# A nanobody against a Bosea beta/gamma crystallin

Let's begin with an arginine. It sits between a tyrosine and a cysteine in a loop of our target, a beta/gamma crystallin from Bosea, and we approach it with a nanobody.

Here is the target: MIKAIYALMLLLAGAQLAQAQFVQPRLNVNAGKATPIRSFFNCQTDAIQAVSGTASHGSISTRQVTQYRCGNRTQRAVVADYTRHPGYRGPDEAFIYWGGNAQIRVHLNVQ

Here is the starting binder: EVQLVESGGGVVQPGGSLRLSCVASRITSIPLYMAWYRQTPGNQRDWLATIAVGGSASYADSVKGRFTVSRDNAKNTVYLQMNSLRPEDTALYYCRDEELDYWGQGTLVTVSS

In silico complex, binder last:
């Protein structure tokens, strides 16, 4: 069953309260440098998204960029980057929060 | 990892119609924004249309009124209905998961008499 997180988030006005949650495909992470997990943006407004996150065996940091998305060559976005704890290899789980009440769960394979 | 596979391309006469499909597999959530782009040799990929998970769509001016994007979230499929095709619509057509920045391999559309 695939969750319709952004549709649910876009319909939250007057809707039954439920915290939206995505499960992103497993990401392979190479040791030694920060790995971009995902970009967060709003195609409709070009608004900068508030983004934060945690990981069990690493840390989440963010950076503001521009990217070609949704027909906009300068779409403003926030990239969440993952950095493993020193020496860690194996599975990890990250939770990234954005837009005030949305969250995604990311499965990582740290190599 | 996510796989996107386009299909439905082919050869069609000017004024004709085609319907392209993009099937997403190996996904764990419904993609928030799916898009269609096209590319001619030696040029950048040009954006055509974006459709949000809730069905809201936007279009490039060059295709507005002729192309319609739609999606069936139960089948993880996005469609591009192309009507009133012109020779300048000849291109390799790609679907893209805008969030994950993942592209399909493309499907060729040729509009020629």
């Amino acid at each position: 069953m695939i969750k319709a997180i952004y549709a649910l988030m876009l319909l939250l006005a007057g809707a039954q309260l439920a915290q939206a949650q995505f499960v992103q495909p497993r990401l392979n992470v190479n040791a030694g440098k920060a790995t971009p997990i995902r970009s967060f943006f709003n195609c409709q407004t070009d608004a900068i998204q508030a983004v934060s996150g945690t990981a069990s065996h690493g840390s989440i940091s963010t950076r503001q960029v521009t990217q070609y998305r949704c027909g906009n060559r300068t779409q403003r976005a926030v990239v969440a980057d993952y950095t493993r704890h020193p020496g860690y290899r194996g599975p990890d789980e990250a939770f990234i929060y954005w837009g005030g009440n949305a969250q995604i769960r990311v499965h990582l394979n740290v190599q | 990892e996510v796989q996107l596979v386009e299909s439905g391309g082919g050869v069609v006469q000017p004024g004709g119609s085609l319907r392209l499909s993009c099937v997403a597999s190996r996904i764990t959530s419904i993609p928030l924004y799916m898009a269609w782009y096209r590319q001619t040799p030696g040029n950048q990929r040009d954006w055509l249309a974006t459709i949000a998970v809730g069905g809201s769509a936007s279009y490039a001016d060059s295709v507005k009124g002729r192309f319609t994007v739609s999606r069936d979230n139960a089948k993880n499929t996005v469609y591009l209905q192309m009507n009133s095709l012109r020779p300048e619509d000849t291109a390799l057509y790609y679907c893209r998961d805008e969030e994950l920045d993942y592209w399909g391999q493309g499907t060729l559309v040729t509009v020629s008499s």

Every structure and outcome here comes from a prediction model, and real binding may differ. Numbering runs sequentially along each chain, without an antibody scheme.

Our arginine is the target's Arg69. The binder's CDR3 meets both it and the target's Arg38, while CDR1 lies against hydrophobic residues. We compare each mutant with the parent, meaning the best design so far.

## L32K and E98I

With L32K and E98I, engagement with the target is predicted to fade sharply. In CDR1, binder Leu32 only grazes the target's Trp98. In CDR3, binder Glu98 lies against target Arg69 and hydrogen-bonds to it and to the backbone of Cys70. Isoleucine has no polar side chain to offer, but the mutant cannot be placed reliably, so we cannot apportion blame.

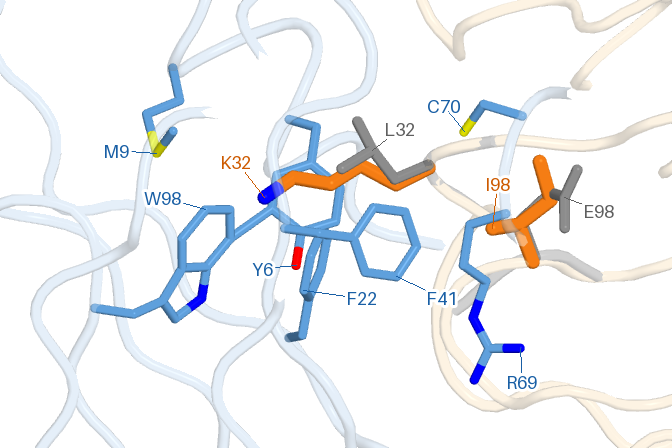
E98I and L32K laid onto the parent's pose near target Arg69 and Trp98, with old side chains gray, new ones orange and target residues blue. Dashes in these pictures mark polar contacts in a single prediction; a bond that most other predictions lack is treated as absent in the text.

## E98D and E99D

The computed verdict on E98D with E99D is reduced binding. Binder Glu99, also in CDR3, forms a salt bridge with target Arg38. Both substitutions keep the charge and remove a methylene, so reach may matter, although the resulting pose is uncertain.

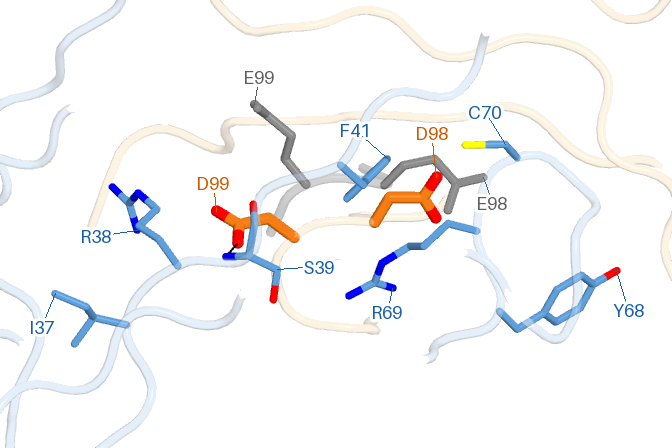
E98D and E99D with target Arg38, Arg69 and Cys70.

## R96K and E99A

Looking at R96K with E99A, the prediction is unfavorable. In CDR3, binder Arg96 hydrogen-bonds to the backbone of target Tyr68, despite the like charge of Arg69 nearby. Lysine offers fewer hydrogen-bond donors, and alanine cannot pair with target Arg38. No dependable pose emerges to separate these effects.

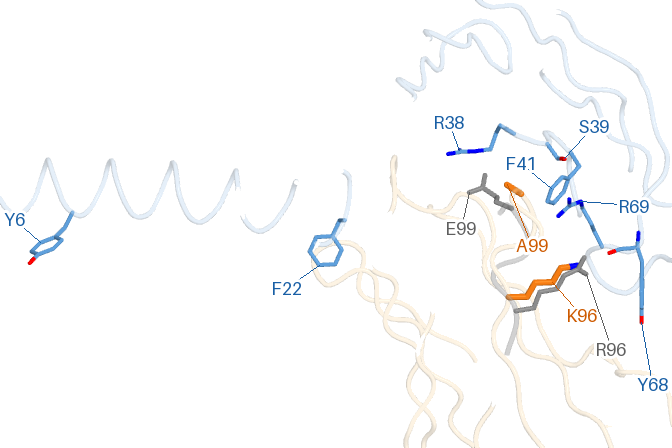
R96K and E99A with target Arg38, Tyr68 and Arg69.

## R26V and E98Q

Once R26V and E98Q are introduced, the modelled interaction weakens greatly. Binder Arg26, in CDR1, has no lasting target contact, which casts suspicion on the charge lost at binder position 98. With two substitutions and no settled pose, that is only a suspicion.

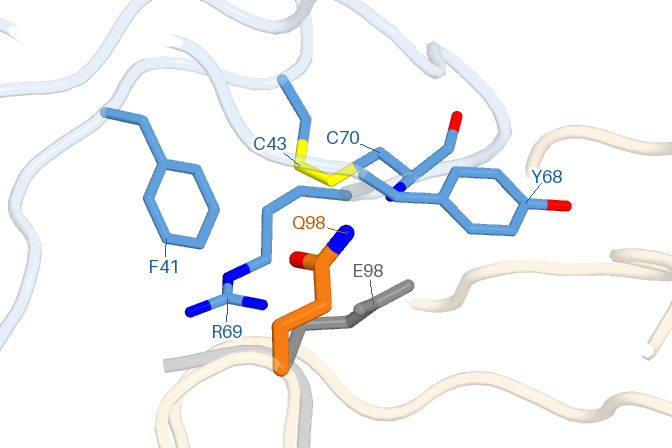
E98Q laid onto the parent's pose beside target Phe41, Arg69 and Cys70.

## Y33L and E99Q

Next come Y33L and E99Q, and the predicted hold is looser. Binder Tyr33, in CDR1, rests against target Phe41 and Cys43. Leucine gives up the aromatic ring, and glutamine gives up the charge facing target Arg38. Either could matter, and the model finds no convincing arrangement.

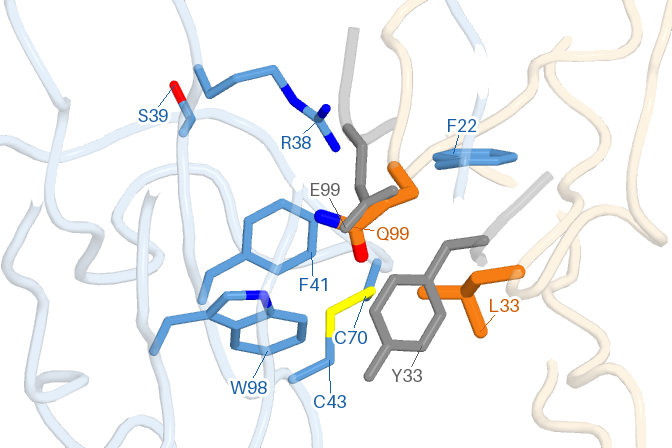
Y33L and E99Q with target Arg38, Phe41 and Cys43.

## E99D and L100R

If I had to sum up the prediction for E99D with L100R in a word, it'd be better. The pose shifts. Binder Asp99 keeps the salt bridge to target Arg38 and adds backbone hydrogen bonds with Ser39 and Arg69. Its CDR3 neighbor, which as leucine touched target Gln24, now lies against Arg38 as arginine, despite the like charge.

CDR1 gives up contacts with target Phe22, Val23 and Cys43, while binder Ser29, Ile30 and Leu32 all gather on target Arg38. That regrouping may explain the gain. Both substitutions enter the parent.

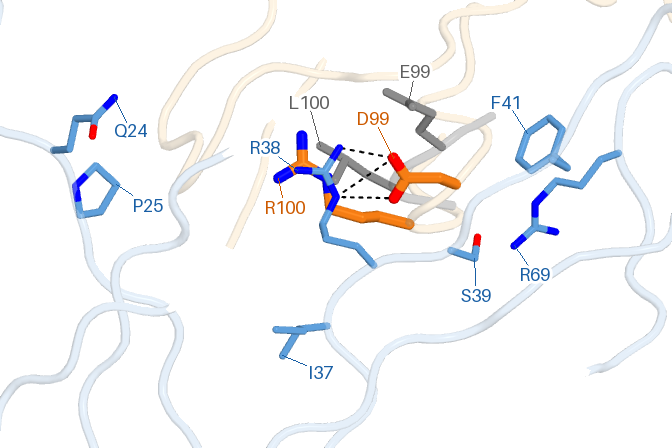
E99D and L100R with target Gln24, Arg38, Ser39 and Arg69.

## R100K

The R100K mutant's engagement is expected to fade. Lysine lies against target Arg38 much as the binder's arginine does. Elsewhere, contacts with target Phe40 and Gln44 go, while packing on Phe41 and Arg69 grows. Arginines can stack their flat guanidinium groups, which lysine cannot imitate, but the local contacts alone don't explain the difference.

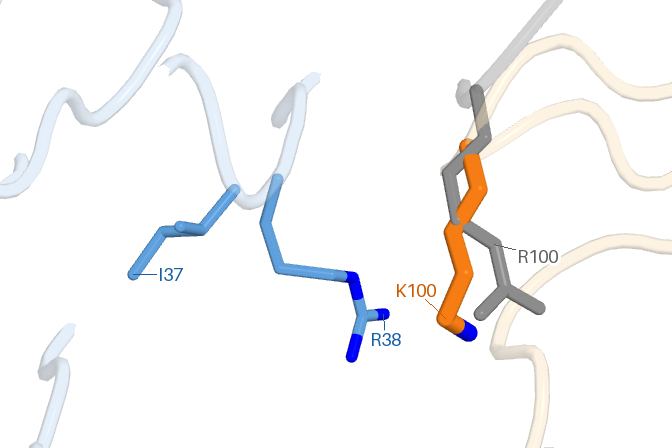
R100K beside target Ile37 and Arg38.

## I27E and Y33A

The predicted verdict on I27E with Y33A is greatly reduced binding. Binder Ile27, in CDR1, merely brushes target Gln24 and Pro25. Binder Tyr33 now covers target Phe40 and Phe41 and hydrogen-bonds to the Phe41 backbone. Alanine would leave those rings less covered, a plausible cause, though the pose is unresolved and the glutamate may contribute.

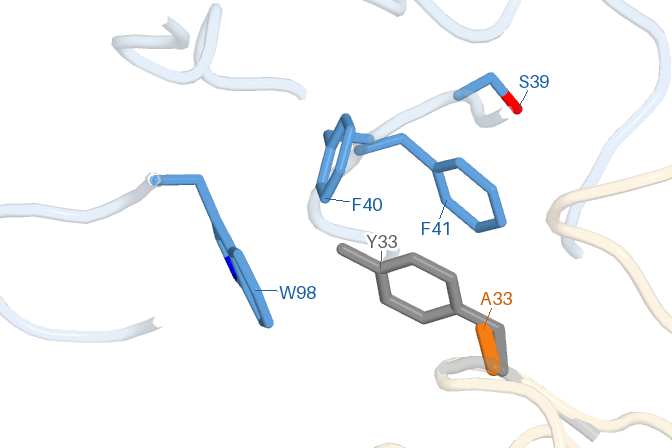
Y33A laid onto the parent's pose near target Phe40 and Phe41.

## D99S and R100E

Looking at D99S with R100E, the modelled result is unfavorable. Binder Ser99 loses the salt bridge and backbone hydrogen bonds, and Glu100 takes over pairing with target Arg38. The pose moves, and binder Ile30 and Leu32 let go of that arginine. Apparently an acid one position along cannot replace the original network.

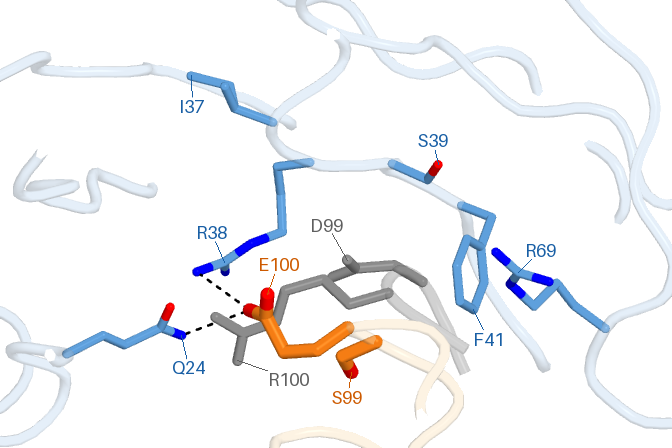
D99S and R100E with target Arg38, Ser39 and Arg69.

## S29G

Once S29G is introduced, the predicted interaction strengthens. In CDR1, binder Ser29 hydrogen-bonds to target Arg38 and touches Val106, whereas glycine makes no persistent contact. Meanwhile, binder Asp101 in CDR3 gains a salt bridge to target Arg69. Perhaps glycine's backbone freedom lets the binder settle more comfortably. It joins the parent.

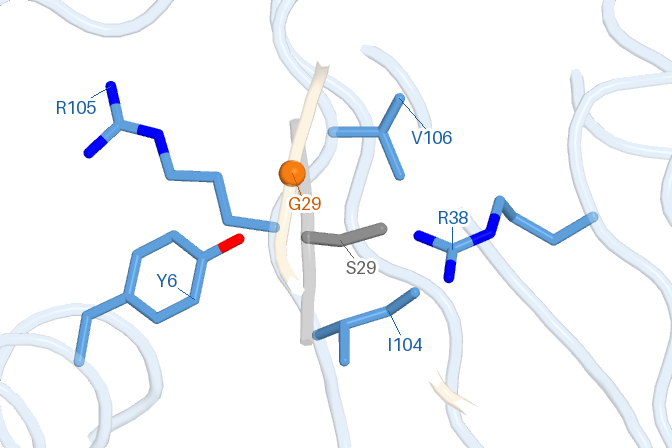
S29G near target Arg38 and Val106.

## S56Y and D101S

Now take S56Y and D101S, where the computed hold is looser. At binder position 56, in CDR2, both serine and tyrosine only skim target Gln44. Binder Ser101 cannot keep the salt bridge to target Arg69, and the pose shifts, trading contacts elsewhere. The lost charge is the likelier cause, though it isn't tested alone.

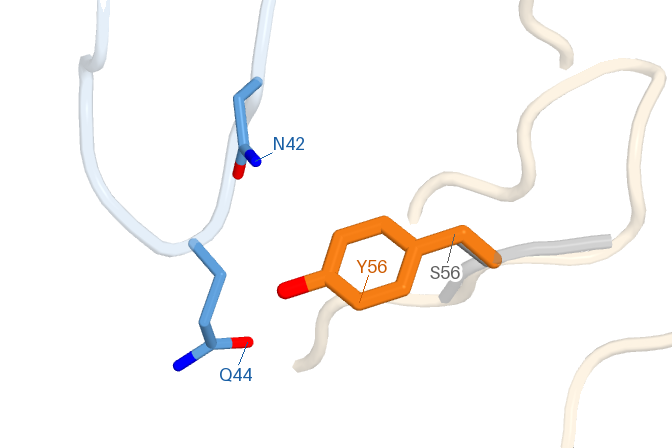
S56Y near target Asn42 and Gln44, with the old binder laid onto the new pose.

## Y33V and R100D

My short summary of the prediction for Y33V with R100D is much worse. Valine lacks the broad ring that binder Tyr33 lays on target Phe40 and Phe41. Aspartate at binder position 100 might seem a natural partner for target Arg38, yet the pair yields no trustworthy pose.

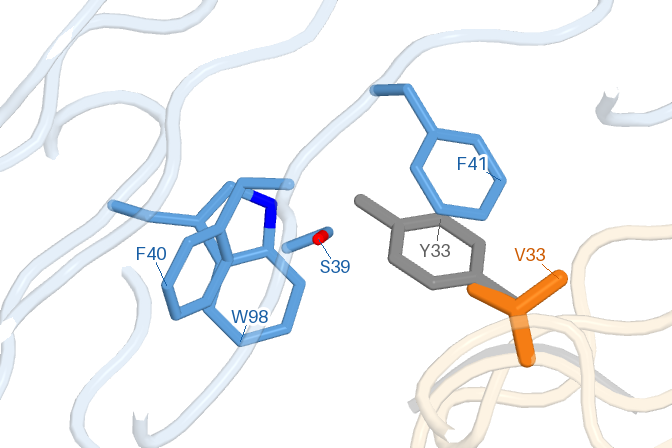
Y33V with target Phe40, Phe41 and Trp98.

## T28P and G29S

With T28P and G29S in CDR1, modelled engagement fades. Binder Thr28 rests on target Pro25 and Leu27, while proline hardly reaches Pro25. Binder Ser29 recovers its hydrogen bond to target Arg38, but the pose shifts and binder Ile30 and Leu32 lose that arginine. Both substitutions restrict the backbone, which fits the idea that this loop needs freedom.

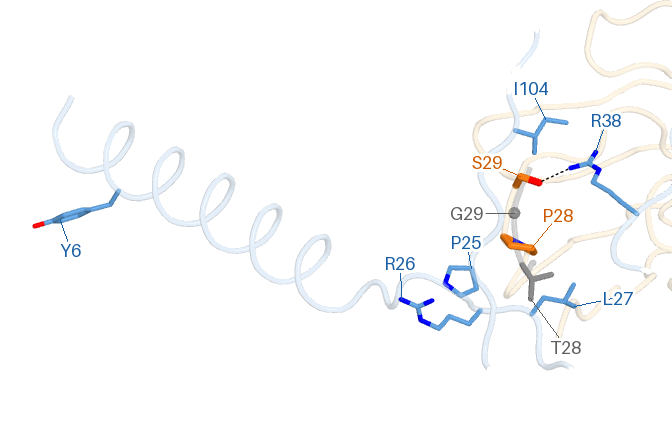
T28P and G29S with target Pro25, Leu27 and Arg38.

## L32I and E98G

The expected verdict on L32I with E98G is greatly reduced binding. Binder Leu32 now nestles among target Arg38, Phe40, Trp98 and Ile104, where isoleucine's earlier branch might fit poorly. Glycine removes the binder's Glu98 side chain from beside target Phe41 and Arg69. The mutant's placement is too uncertain to say more.

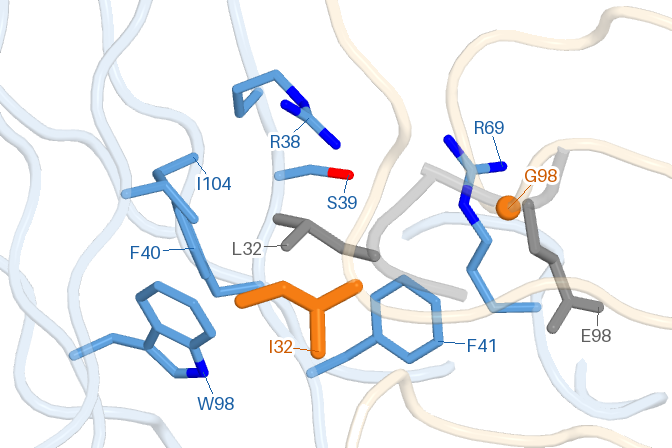
L32I and E98G laid onto the parent's pose near target Phe40, Phe41, Arg69 and Trp98.

## E98D

Looking at E98D alone, the prediction is strongly unfavorable. Binder Asp98 still touches target Arg69 and keeps its backbone hydrogen bond there. However, it loses the packing on target Phe41 and the hydrogen bond to the Cys70 backbone. Since the charge is unchanged, I infer that glutamate's length matters.

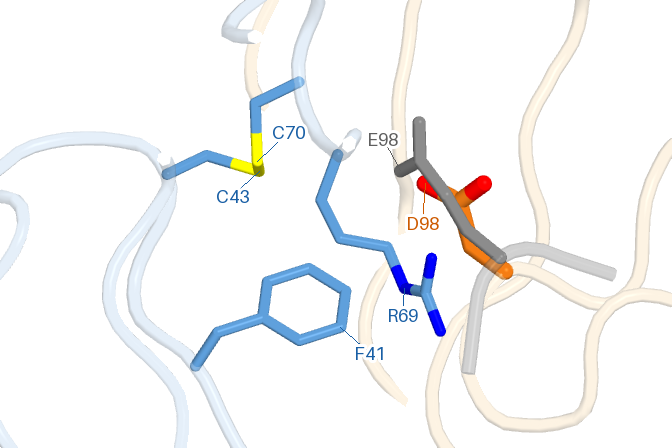
E98D with target Phe41, Arg69 and Cys70.

## E98Q

Once E98Q is introduced alone, the computed interaction weakens greatly. No reliable pose remains. Glutamine has the length but replaces the carboxylate with a neutral amide. Backbone NH groups near target Cys70, with positive Arg69 next door, plausibly favor a charged acceptor. Needing both reach and charge would fit every substitution at binder position 98.

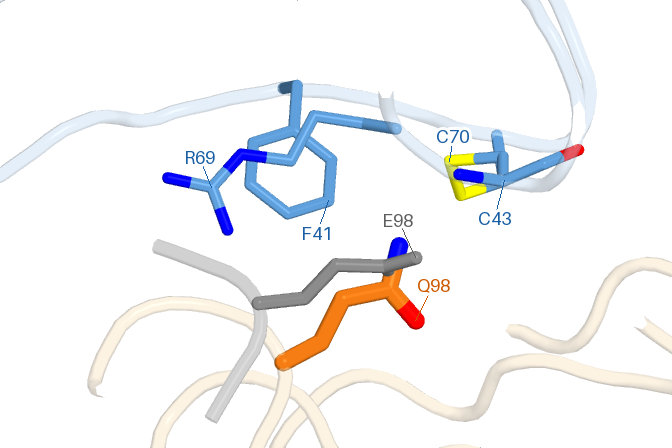
E98Q beside target Phe41, Arg69 and Cys70.

## G54I and D99E

With G54I and D99E, the predicted hold is much tighter. In CDR2, binder Gly54 has no regular contact, and isoleucine only lightly touches target Phe22 and Ala102. Binder Glu99 keeps the salt bridge, adds packing on target Arg38 and hydrogen-bonds to the Ser39 backbone.

Binder Ile30 and Val53 also close on target Phe22, and binder Thr28 trades its packing for a backbone hydrogen bond with target Gln24. The longer acid and the hydrophobic cluster could both help. Both substitutions carry forward.

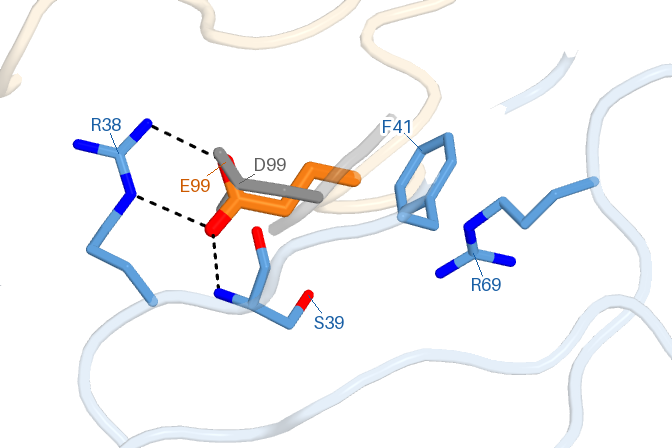
D99E with target Arg38, Ser39, Phe41 and Arg69.

## V53R and S58T

Summed up briefly, the prediction for V53R with S58T is much worse. In CDR2, binder Val53 rests on target Phe22, and binder Ser58 on target Cys43 and Gln44. Neither replacement keeps a stable contact. The pose shifts, and binder Ile30 loses target Phe22 and Arg38. A long, charged side chain may disrupt the hydrophobic cluster, or threonine's extra methyl may crowd its site.

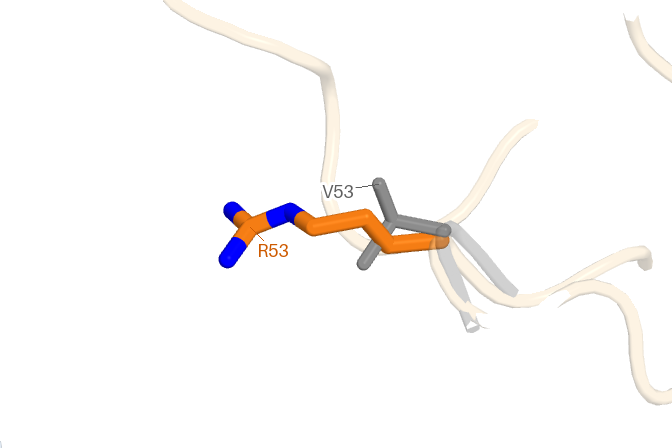
V53R with the old binder laid onto the new pose, and no target residue near enough to draw.

## What this target wants

The best design is the parent produced by G54I and D99E, predicted to bind far better than the start. It carries S29G, G54I and L100R, with Glu99 restored.

Here is its sequence: EVQLVESGGGVVQPGGSLRLSCVASRITGIPLYMAWYRQTPGNQRDWLATIAVIGSASYADSVKGRFTVSRDNAKNTVYLQMNSLRPEDTALYYCRDEERDYWGQGTLVTVSS

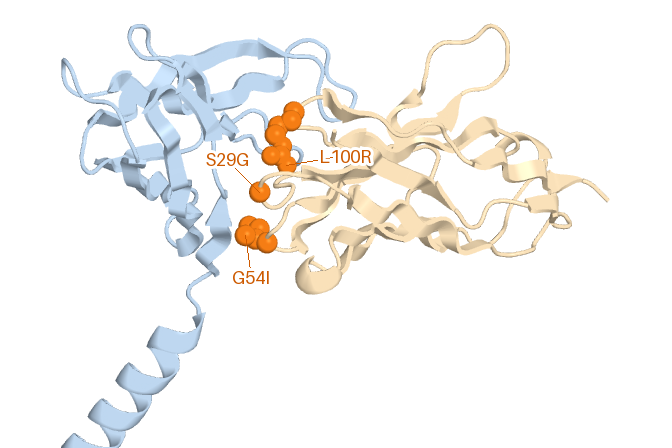
The final complex, with the target pale blue, the binder pale orange and side chains that differ from the start as orange spheres.

Above all, the predictions favor glutamate at binder position 98, reaching target Phe41, Arg69 and Cys70. They favor an acid at 99 to pair with target Arg38, and arginine over lysine at 100. Binder Arg96 and Asp101 look worth keeping near the target's Arg69 loop, though neither is tested alone.

Around that polar center, they favor binder Tyr33 on target Phe40 and Phe41, binder Leu32 against target Phe40 and Trp98, and hydrophobic side chains at binder positions 30, 53 and 54 around target Phe22. That evidence comes from contacts and paired substitutions. Glycine at binder position 29 has direct support.

The predictions argue against shortening or neutralizing binder Glu98 and, less directly, against shrinking Tyr33, stiffening CDR1 or putting a charge at position 53. Even facing the target's two arginines, they favor acids in particular places, and mutants with an acid at binder position 100 fare worse.